# Mutations at the interface between a minibinder and SdhE

The target was the FAD assembly factor SdhE from a Gammaproteobacteria bacterium: MERRLRWQCRRGLLELDLLLLRFVDEQYFTLDADNQQVFQALLKLPDQTLLSWVQGQEIPADEFKNIIINITQ

The starting design was a minibinder of 93 residues: SARTERDFAEMVEVPEEFAERFKERLRSGAPGVTVETAARRIIAQFREMAEEVLRDLGIRDYRIEAERDGSTVRLKVIADGRVLASVEIDLLQ

Co-folded model of the target and the binder:
């Protein structure tokens, strides 16, 4: 499970990959199940959507606002 | 057995998921994305994933074949004369 999760974080975009992999390393396994599912759903979204959210170009959808804040800190 | 079968299934499924995101970027005309750059990223990801799986299974004598032919990427893991994982991805379909 952890190996598949880390593979799904590698999008080929350096900034995004580093943020997602750091979040997995530092926070993901301390989350409750509901928030882990939010992160897993986030990883299914298009790369440009994620990039625009982490760069502050667009406001994240409500469901993802808290997880994006935590990823970008 | 069942763990081994799951590991090889992931070697096919994850690269297909990864490739689907590149197809989306290719179709939308995203800057800096070409068939060549997408194929290189997919091949690099597959090699890294396959080596992690093979290491975890203790398989030391193997070959990873990864090549591009036009818009098609072909990926295989071979050990003991057997194909353990095989995937073919057409980046324009």

The site on SdhE comprised the helical residues Arg3, Arg4, Trp7, Gln8, Leu43 and Asp47, and a loop formed by Arg10, Arg11, Gly12 and Leu13. All structures and effects on binding described here were computed, and none was measured. Each round introduced mutations into the best design so far, termed the current lead.

## The binder helices and target Arg3 and Trp7

In round 1, p.Glu16Leu/p.Ala39Gln/p.Ile42Val raised predicted affinity greatly and became the current lead. The starting design could not be placed reliably on SdhE, whereas this variant could. Yet neither Leu16 in binder helix 1 nor Gln39 and Val42 in helix 2 touched the target consistently, so their contacts did not explain the gain, and no single mutation could be credited.

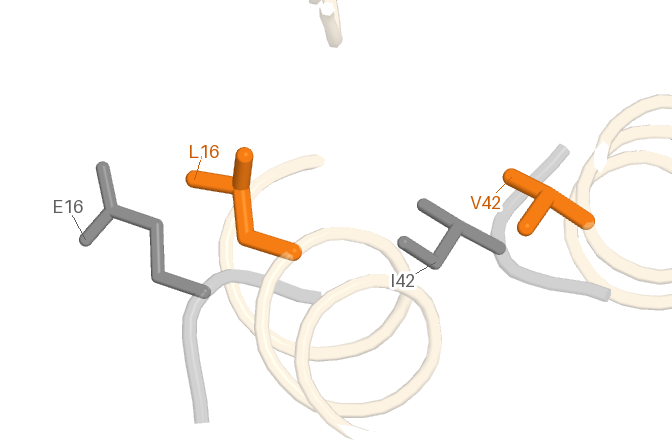
Close-up of p.Glu16Leu/p.Ile42Val, with old side chains gray and new ones orange; target residues, blue in other close-ups, are too distant to be drawn. These views use one predicted model apiece and draw its polar contacts as dashes; only those that persist from model to model count as bonds in the text.

Round 2 tested p.Met49Arg in helix 2, which ranked far worse than the current lead. Met49 had rested against target Trp7, and the variant had no dependable binding mode. Arginine probably spoiled a nonpolar contact while bringing positive charge to an arginine-rich surface.

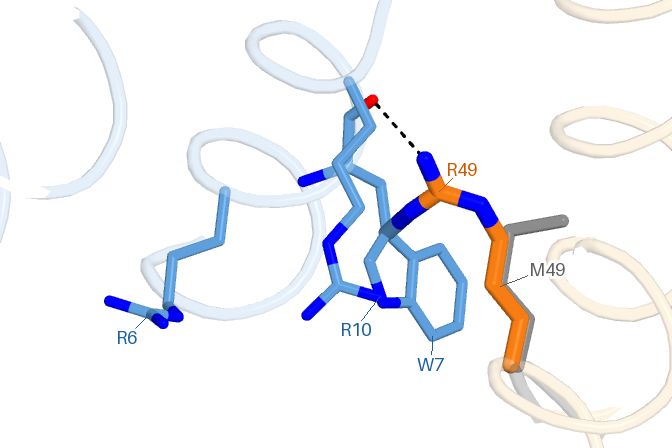
Mutation p.Met49Arg beside target Arg6, Trp7 and Arg10.

With p.Val53Glu in round 3, predicted affinity fell sharply. Val53, a turn further along helix 2, had packed against target Arg3. Although glutamate can pair with arginine, no convincing complex emerged, suggesting that this position suited a compact nonpolar side chain.

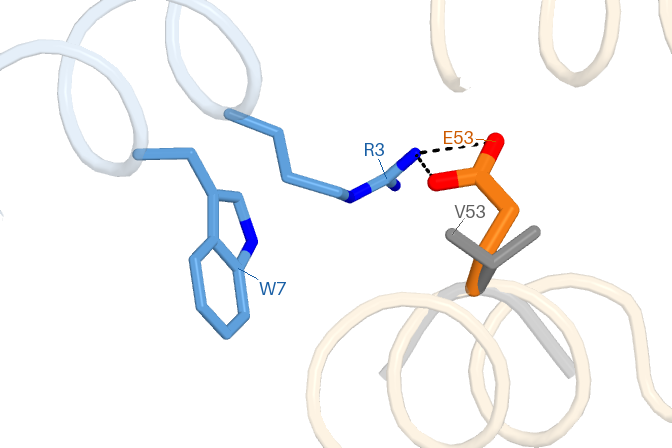
Mutation p.Val53Glu with target Arg3 and Trp7.

Round 4 combined p.Arg3Tyr/p.Arg21Asp/p.Met49Tyr and ranked far worse, with no reliable placement. In helix 1, binder Arg3 had lain near target Arg3, and binder Arg21 had packed against target Arg11 while forming a salt bridge with target Asp47. Any relief of repulsion between arginines was apparently outweighed, perhaps by setting aspartate opposite Asp47 or a bulky tyrosine against target Trp7.

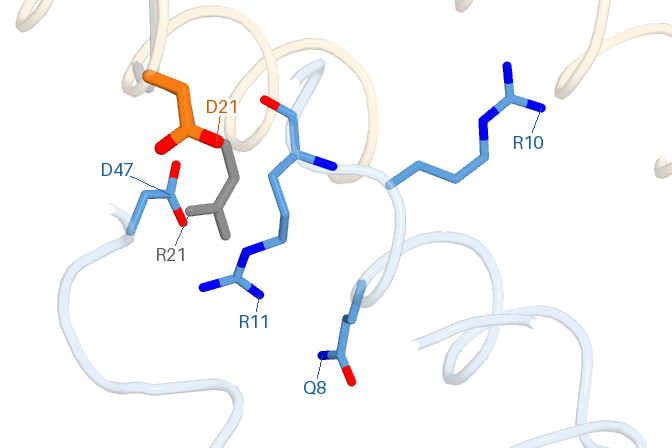
Mutation p.Arg21Asp, superimposed on the earlier design's pose, with target Gln8, Arg10, Arg11 and Asp47.

The mutation of round 5, p.Asp56Leu, caused a large fall in predicted affinity. Asp56 in helix 2 had formed a salt bridge with target Arg3, which leucine cannot do. The binder's position became uncertain, implying that this charge pair helped to anchor it.

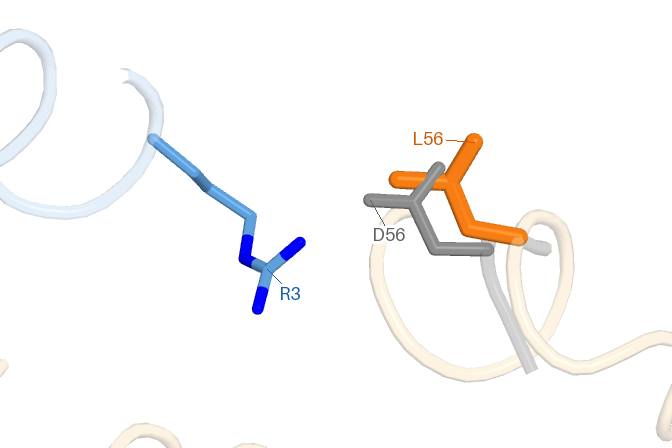
Mutation p.Asp56Leu opposite target Arg3.

## The target loop around Gly12

In round 6, p.Phe22Leu ranked worse. Phe22 in helix 1 had covered target Gly12, whereas leucine made no lasting contact; a broad ring probably reached the exposed glycine backbone more readily. Binder Phe18 also lost its packing against target Arg10, and binder Arg25 its hydrogen bond to the backbone of target Arg11. New contacts, including binder Met11 against target Trp7, did not compensate.

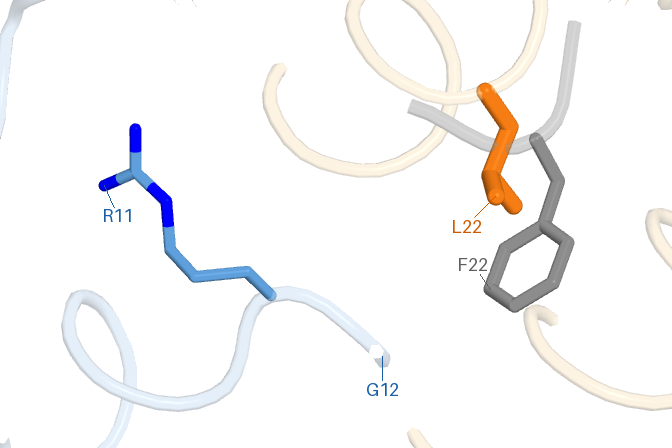
Mutation p.Phe22Leu beside target Arg11 and Gly12.

Round 7 introduced p.Asp7Glu/p.Phe18Tyr/p.Arg40Asn, and predicted affinity dropped steeply. In helix 1, Asp7 had paired with target Arg3 and Phe18 had lain across target Arg10, Arg11 and Gly12, while Arg40 in helix 2 had no regular partner on SdhE. The longer acid or the added hydroxyl may have disturbed a close fit, but the variant gave no trustworthy complex to inspect.

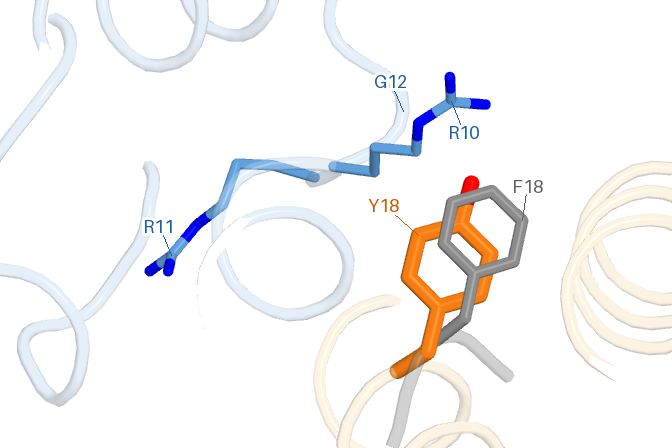
Mutation p.Phe18Tyr with target Arg10, Arg11 and Gly12.

## The middle of binder helix 1

In round 8, p.Pro15Leu raised predicted affinity and was carried forward. Neither side chain engaged the target steadily. Elsewhere, binder Glu10 gained a salt bridge with target Arg4 and binder Met11 packed against target Trp7, while binder Glu17 and Val53 lost contacts with target Arg4 and Arg3, respectively. Proline lacks the amide hydrogen needed for helical hydrogen bonding, so its removal may have let helix 1 settle differently.

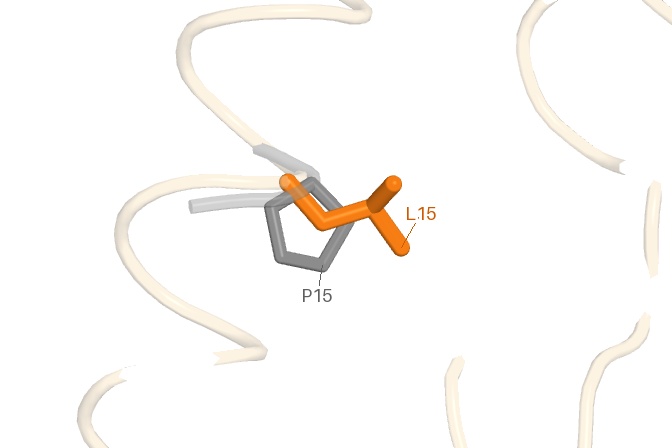
Mutation p.Pro15Leu, with no target residue near enough to be drawn.

The neighbouring mutation p.Val14Ile ranked better in round 9 and joined the current lead. Val14 had packed against target Arg4 and Trp7; isoleucine kept these contacts and also reached target Gln8. Its extra carbon plausibly filled a small gap while preserving a branched, nonpolar shape. Binder Arg21 also gained packing against target Asp47.

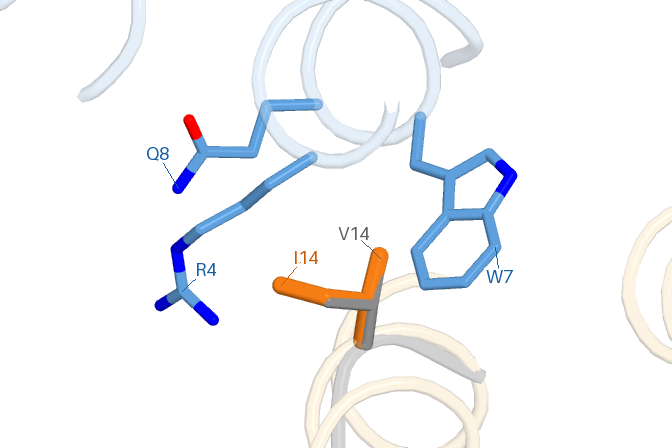
Mutation p.Val14Ile among target Arg4, Trp7 and Gln8.

For p.Glu13Phe/p.Phe18Met/p.Phe22Arg, in round 10, predicted affinity fell far below that of the new lead. Binder position 13 lost its salt bridge with target Arg4, and Met18 lay against target Trp7 instead of the loop. Binder Arg22 hydrogen-bonded to the backbone of target Arg11 but did not cover Gly12. That bond and a new salt bridge from binder Glu52 to target Arg10 were apparently poor substitutes for the lost charge pair and aromatic packing.

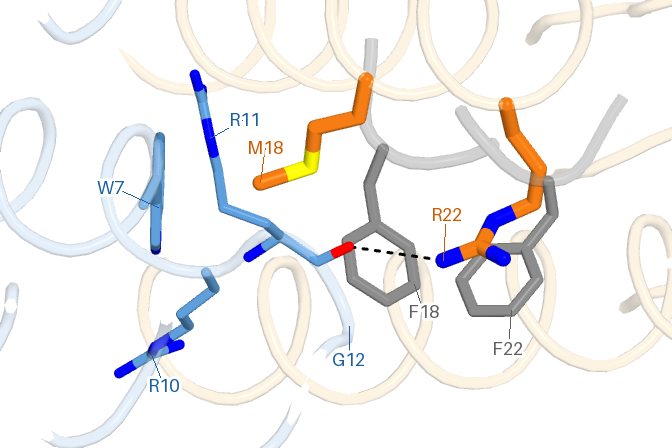
Mutations p.Phe18Met/p.Phe22Arg with target Trp7, Arg10, Arg11 and Gly12.

## The nonpolar centre and its charged rim

Round 11, p.Asp7Glu/p.Ile14Trp/p.Arg25Asp, ranked far worse and left the binding mode unresolved. Arg25 in helix 1 had hydrogen-bonded to the target's Arg11 backbone, packed against its Leu13 and paired with its Asp47, which aspartate would be expected to repel. Tryptophan may also have overfilled the space occupied by binder Ile14, and the longer Glu7 may have paired less well with target Arg3.

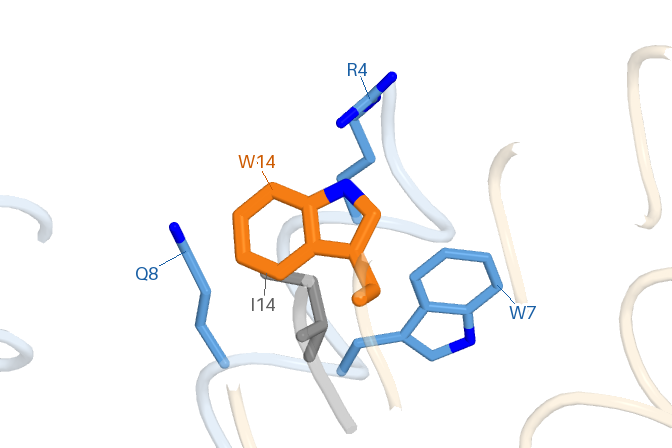
Mutation p.Ile14Trp with target Arg4, Trp7 and Gln8.

In round 12, p.Glu10Ile/p.Arg21Asp/p.Glu48Tyr lowered predicted affinity greatly. Ile10 in helix 1 and Tyr48 in helix 2 packed against target Arg4 and Arg10, respectively, but could not reproduce the glutamates' salt bridges. Binder Asp21 set a like charge beside target Asp47, and binder Phe18 and Phe22 both left target Gly12. Poorer charge matching may thus have loosened the adjacent packing.

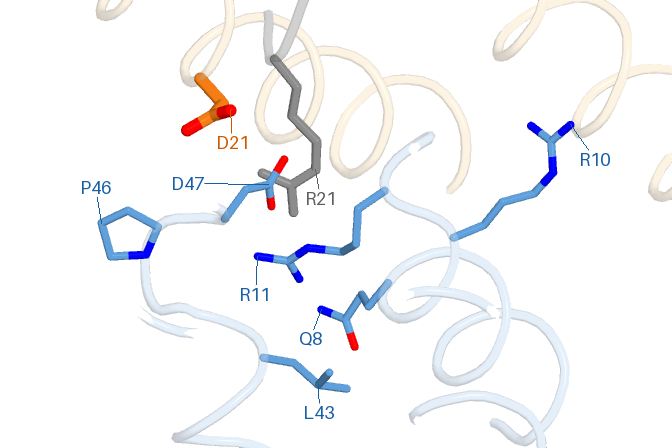
Mutation p.Arg21Asp with target Gln8, Arg10, Arg11, Leu43, Pro46 and Asp47.

The variant of round 13, p.Glu13Pro/p.Ile14Tyr/p.Phe22Tyr, ranked worse. Binder Tyr14 retained the partners of isoleucine, and Tyr22 still covered target Gly12, gaining a hydrogen bond to its backbone as binder Arg41 lost one. Proline removed the salt bridge to target Arg4 and may have strained helix 1. The preserved packing perhaps limited the decline.

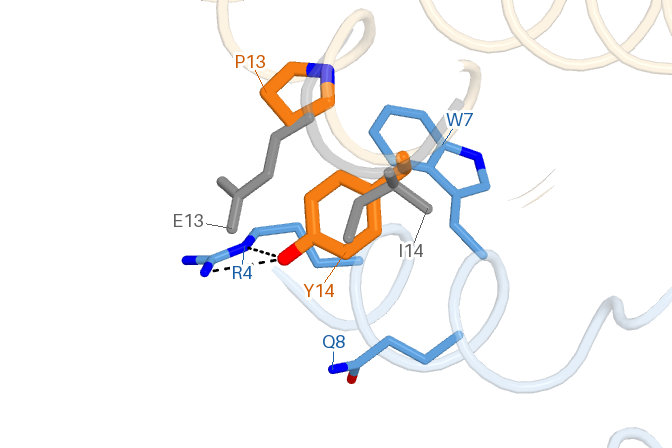
Mutations p.Glu13Pro/p.Ile14Tyr near target Arg4, Trp7 and Gln8.

When round 14 introduced p.Glu13Gly/p.Phe18Arg/p.Glu52Pro, predicted affinity fell steeply, and the binder could no longer be placed with confidence. The original residues had respectively paired with the target's Arg4, covered its loop and hydrogen-bonded to its Trp7. Glycine and proline both tend to destabilize helices, and binder Arg18 would probably have faced repulsion from the loop arginines.

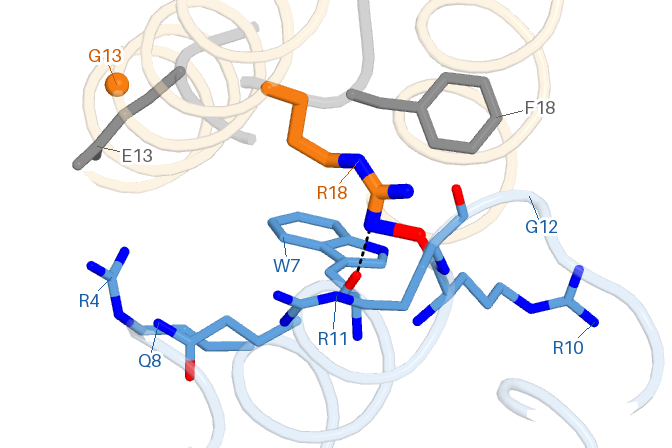
Mutations p.Glu13Gly/p.Phe18Arg with target Arg4, Trp7, Gln8 and Arg10 to Gly12.

Round 15 brought p.Glu13Leu/p.Ile14Ala/p.Phe18Trp, which ranked far worse. The small Ala14 reached only target Trp7, and binder Trp18 exchanged packing along the loop for a hydrogen bond to the backbone of target Arg10. Binder positions 10 and 13 lost their salt bridges to target Arg4, and Phe22 left target Gly12, suggesting a poorer fit along much of helix 1.

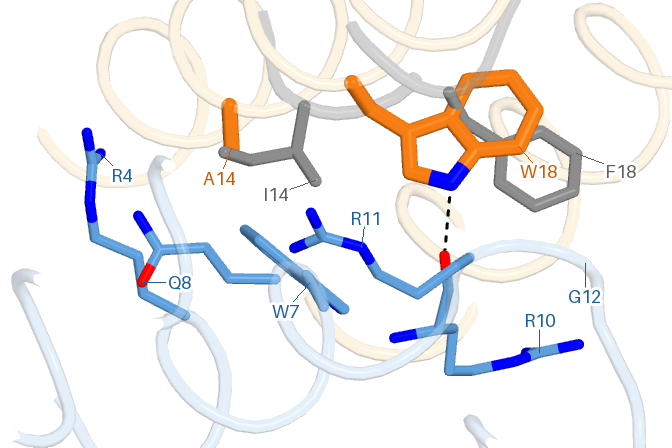
Mutations p.Ile14Ala/p.Phe18Trp with target Arg4, Trp7, Gln8 and Arg10 to Gly12.

In round 16, p.Met11Glu/p.Arg25Asp/p.Asp56Glu produced a large drop in predicted affinity. Binder Glu56 kept the salt bridge to target Arg3, although binder Asp7 lost its own. Glu11 gave up methionine's packing against target Trp7 and merely grazed target Arg3, while Asp25 only brushed target Gln48. The loss of arginine's hold on the target loop and Asp47 probably contributed, and new contacts from helix 2 to target Trp7 did not make up the difference.

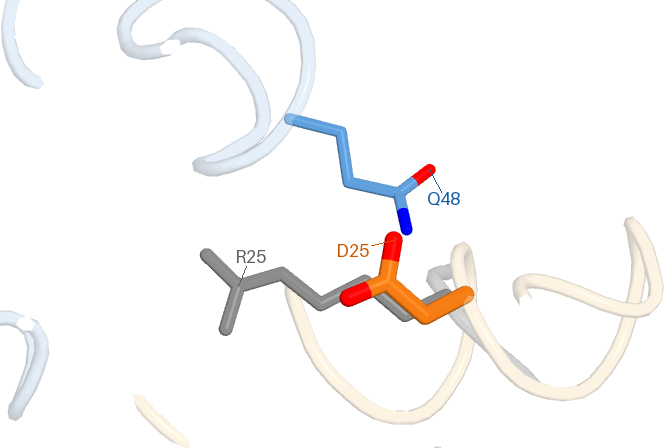
Mutation p.Arg25Asp near target Gln48, with the old binder superimposed on the new pose.

Round 17 tested p.Glu13Asp/p.Ile14Pro/p.Met49Ala, and the design ranked far worse. Despite keeping its charge, the shorter Asp13 did not pair with target Arg4, and binder Glu10 lost its salt bridge too. Pro14 and Ala49 still touched target Trp7, but Pro14 missed target Arg4 and Gln8. Reduced reach and a distorted helix were both plausible causes.

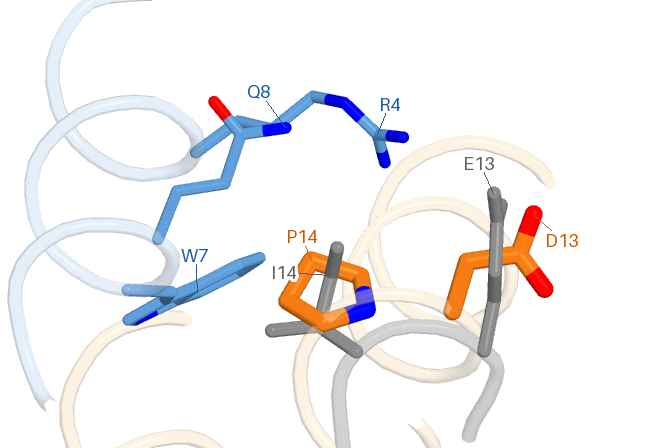
Mutations p.Glu13Asp/p.Ile14Pro beside target Arg4, Trp7 and Gln8.

With p.Ile14Ser/p.Gln45Lys/p.Asp56Gln in round 18, predicted affinity fell greatly and no credible complex remained. Serine offered little of the nonpolar surface of Ile14, and neutral Gln56 could not form a salt bridge with target Arg3. Gln45 in helix 2 had made only glancing contact with target Arg10, but lysine there may have added repulsion.

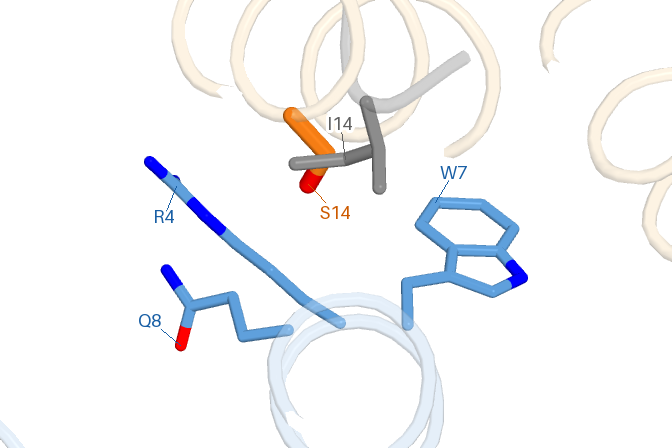
Mutation p.Ile14Ser with target Arg4, Trp7 and Gln8.

## The interface as a whole

The best design was that of round 9, carrying p.Val14Ile/p.Pro15Leu/p.Glu16Leu/p.Ala39Gln/p.Ile42Val. It ranked far better than the start, and its interface was predicted with confidence.

Its sequence was: SARTERDFAEMVEILLEFAERFKERLRSGAPGVTVETAQRRVIAQFREMAEEVLRDLGIRDYRIEAERDGSTVRLKVIADGRVLASVEIDLLQ

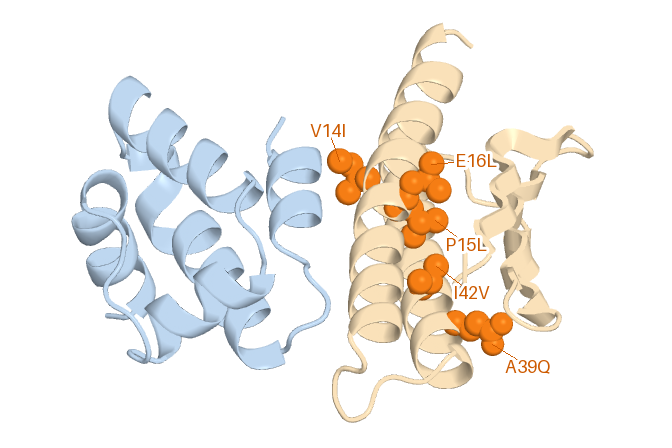
The final complex, with the target pale blue, the binder pale orange and side chains that differ from the start as orange spheres.

The predictions favored a binder with a closely fitted nonpolar centre. Binder Met11, Ile14, Met49 and Val53 gathered around target Trp7, with isoleucine preferred to valine at position 14, while the rings of Phe18 and Phe22 covered the target loop at Gly12. Leucine was preferred to proline at binder position 15, and the jointly introduced Leu16, Gln39 and Val42 were favored as a set, although none of these residues held a steady target contact.

Around this centre, the favored designs matched the target's charges. Binder Asp7 and Asp56 met target Arg3, binder Glu10 and Glu13 met target Arg4, binder Glu48 met target Arg10, and binder Arg21 and Arg25 met target Asp47. Hydrogen bonds joined binder Glu52 to target Trp7, and binder Arg25 and Arg41 to the backbone of the target loop.

The predictions argued most directly against arginine at binder position 49, glutamate at 53, and leucine at 22 or 56, each of which was tested alone. They also disfavored variants that reversed the charge at 21 or 25, replaced Glu13 or Phe18, put a very small or very large residue at 14, or added helical prolines, although those mutations were seen only in combination.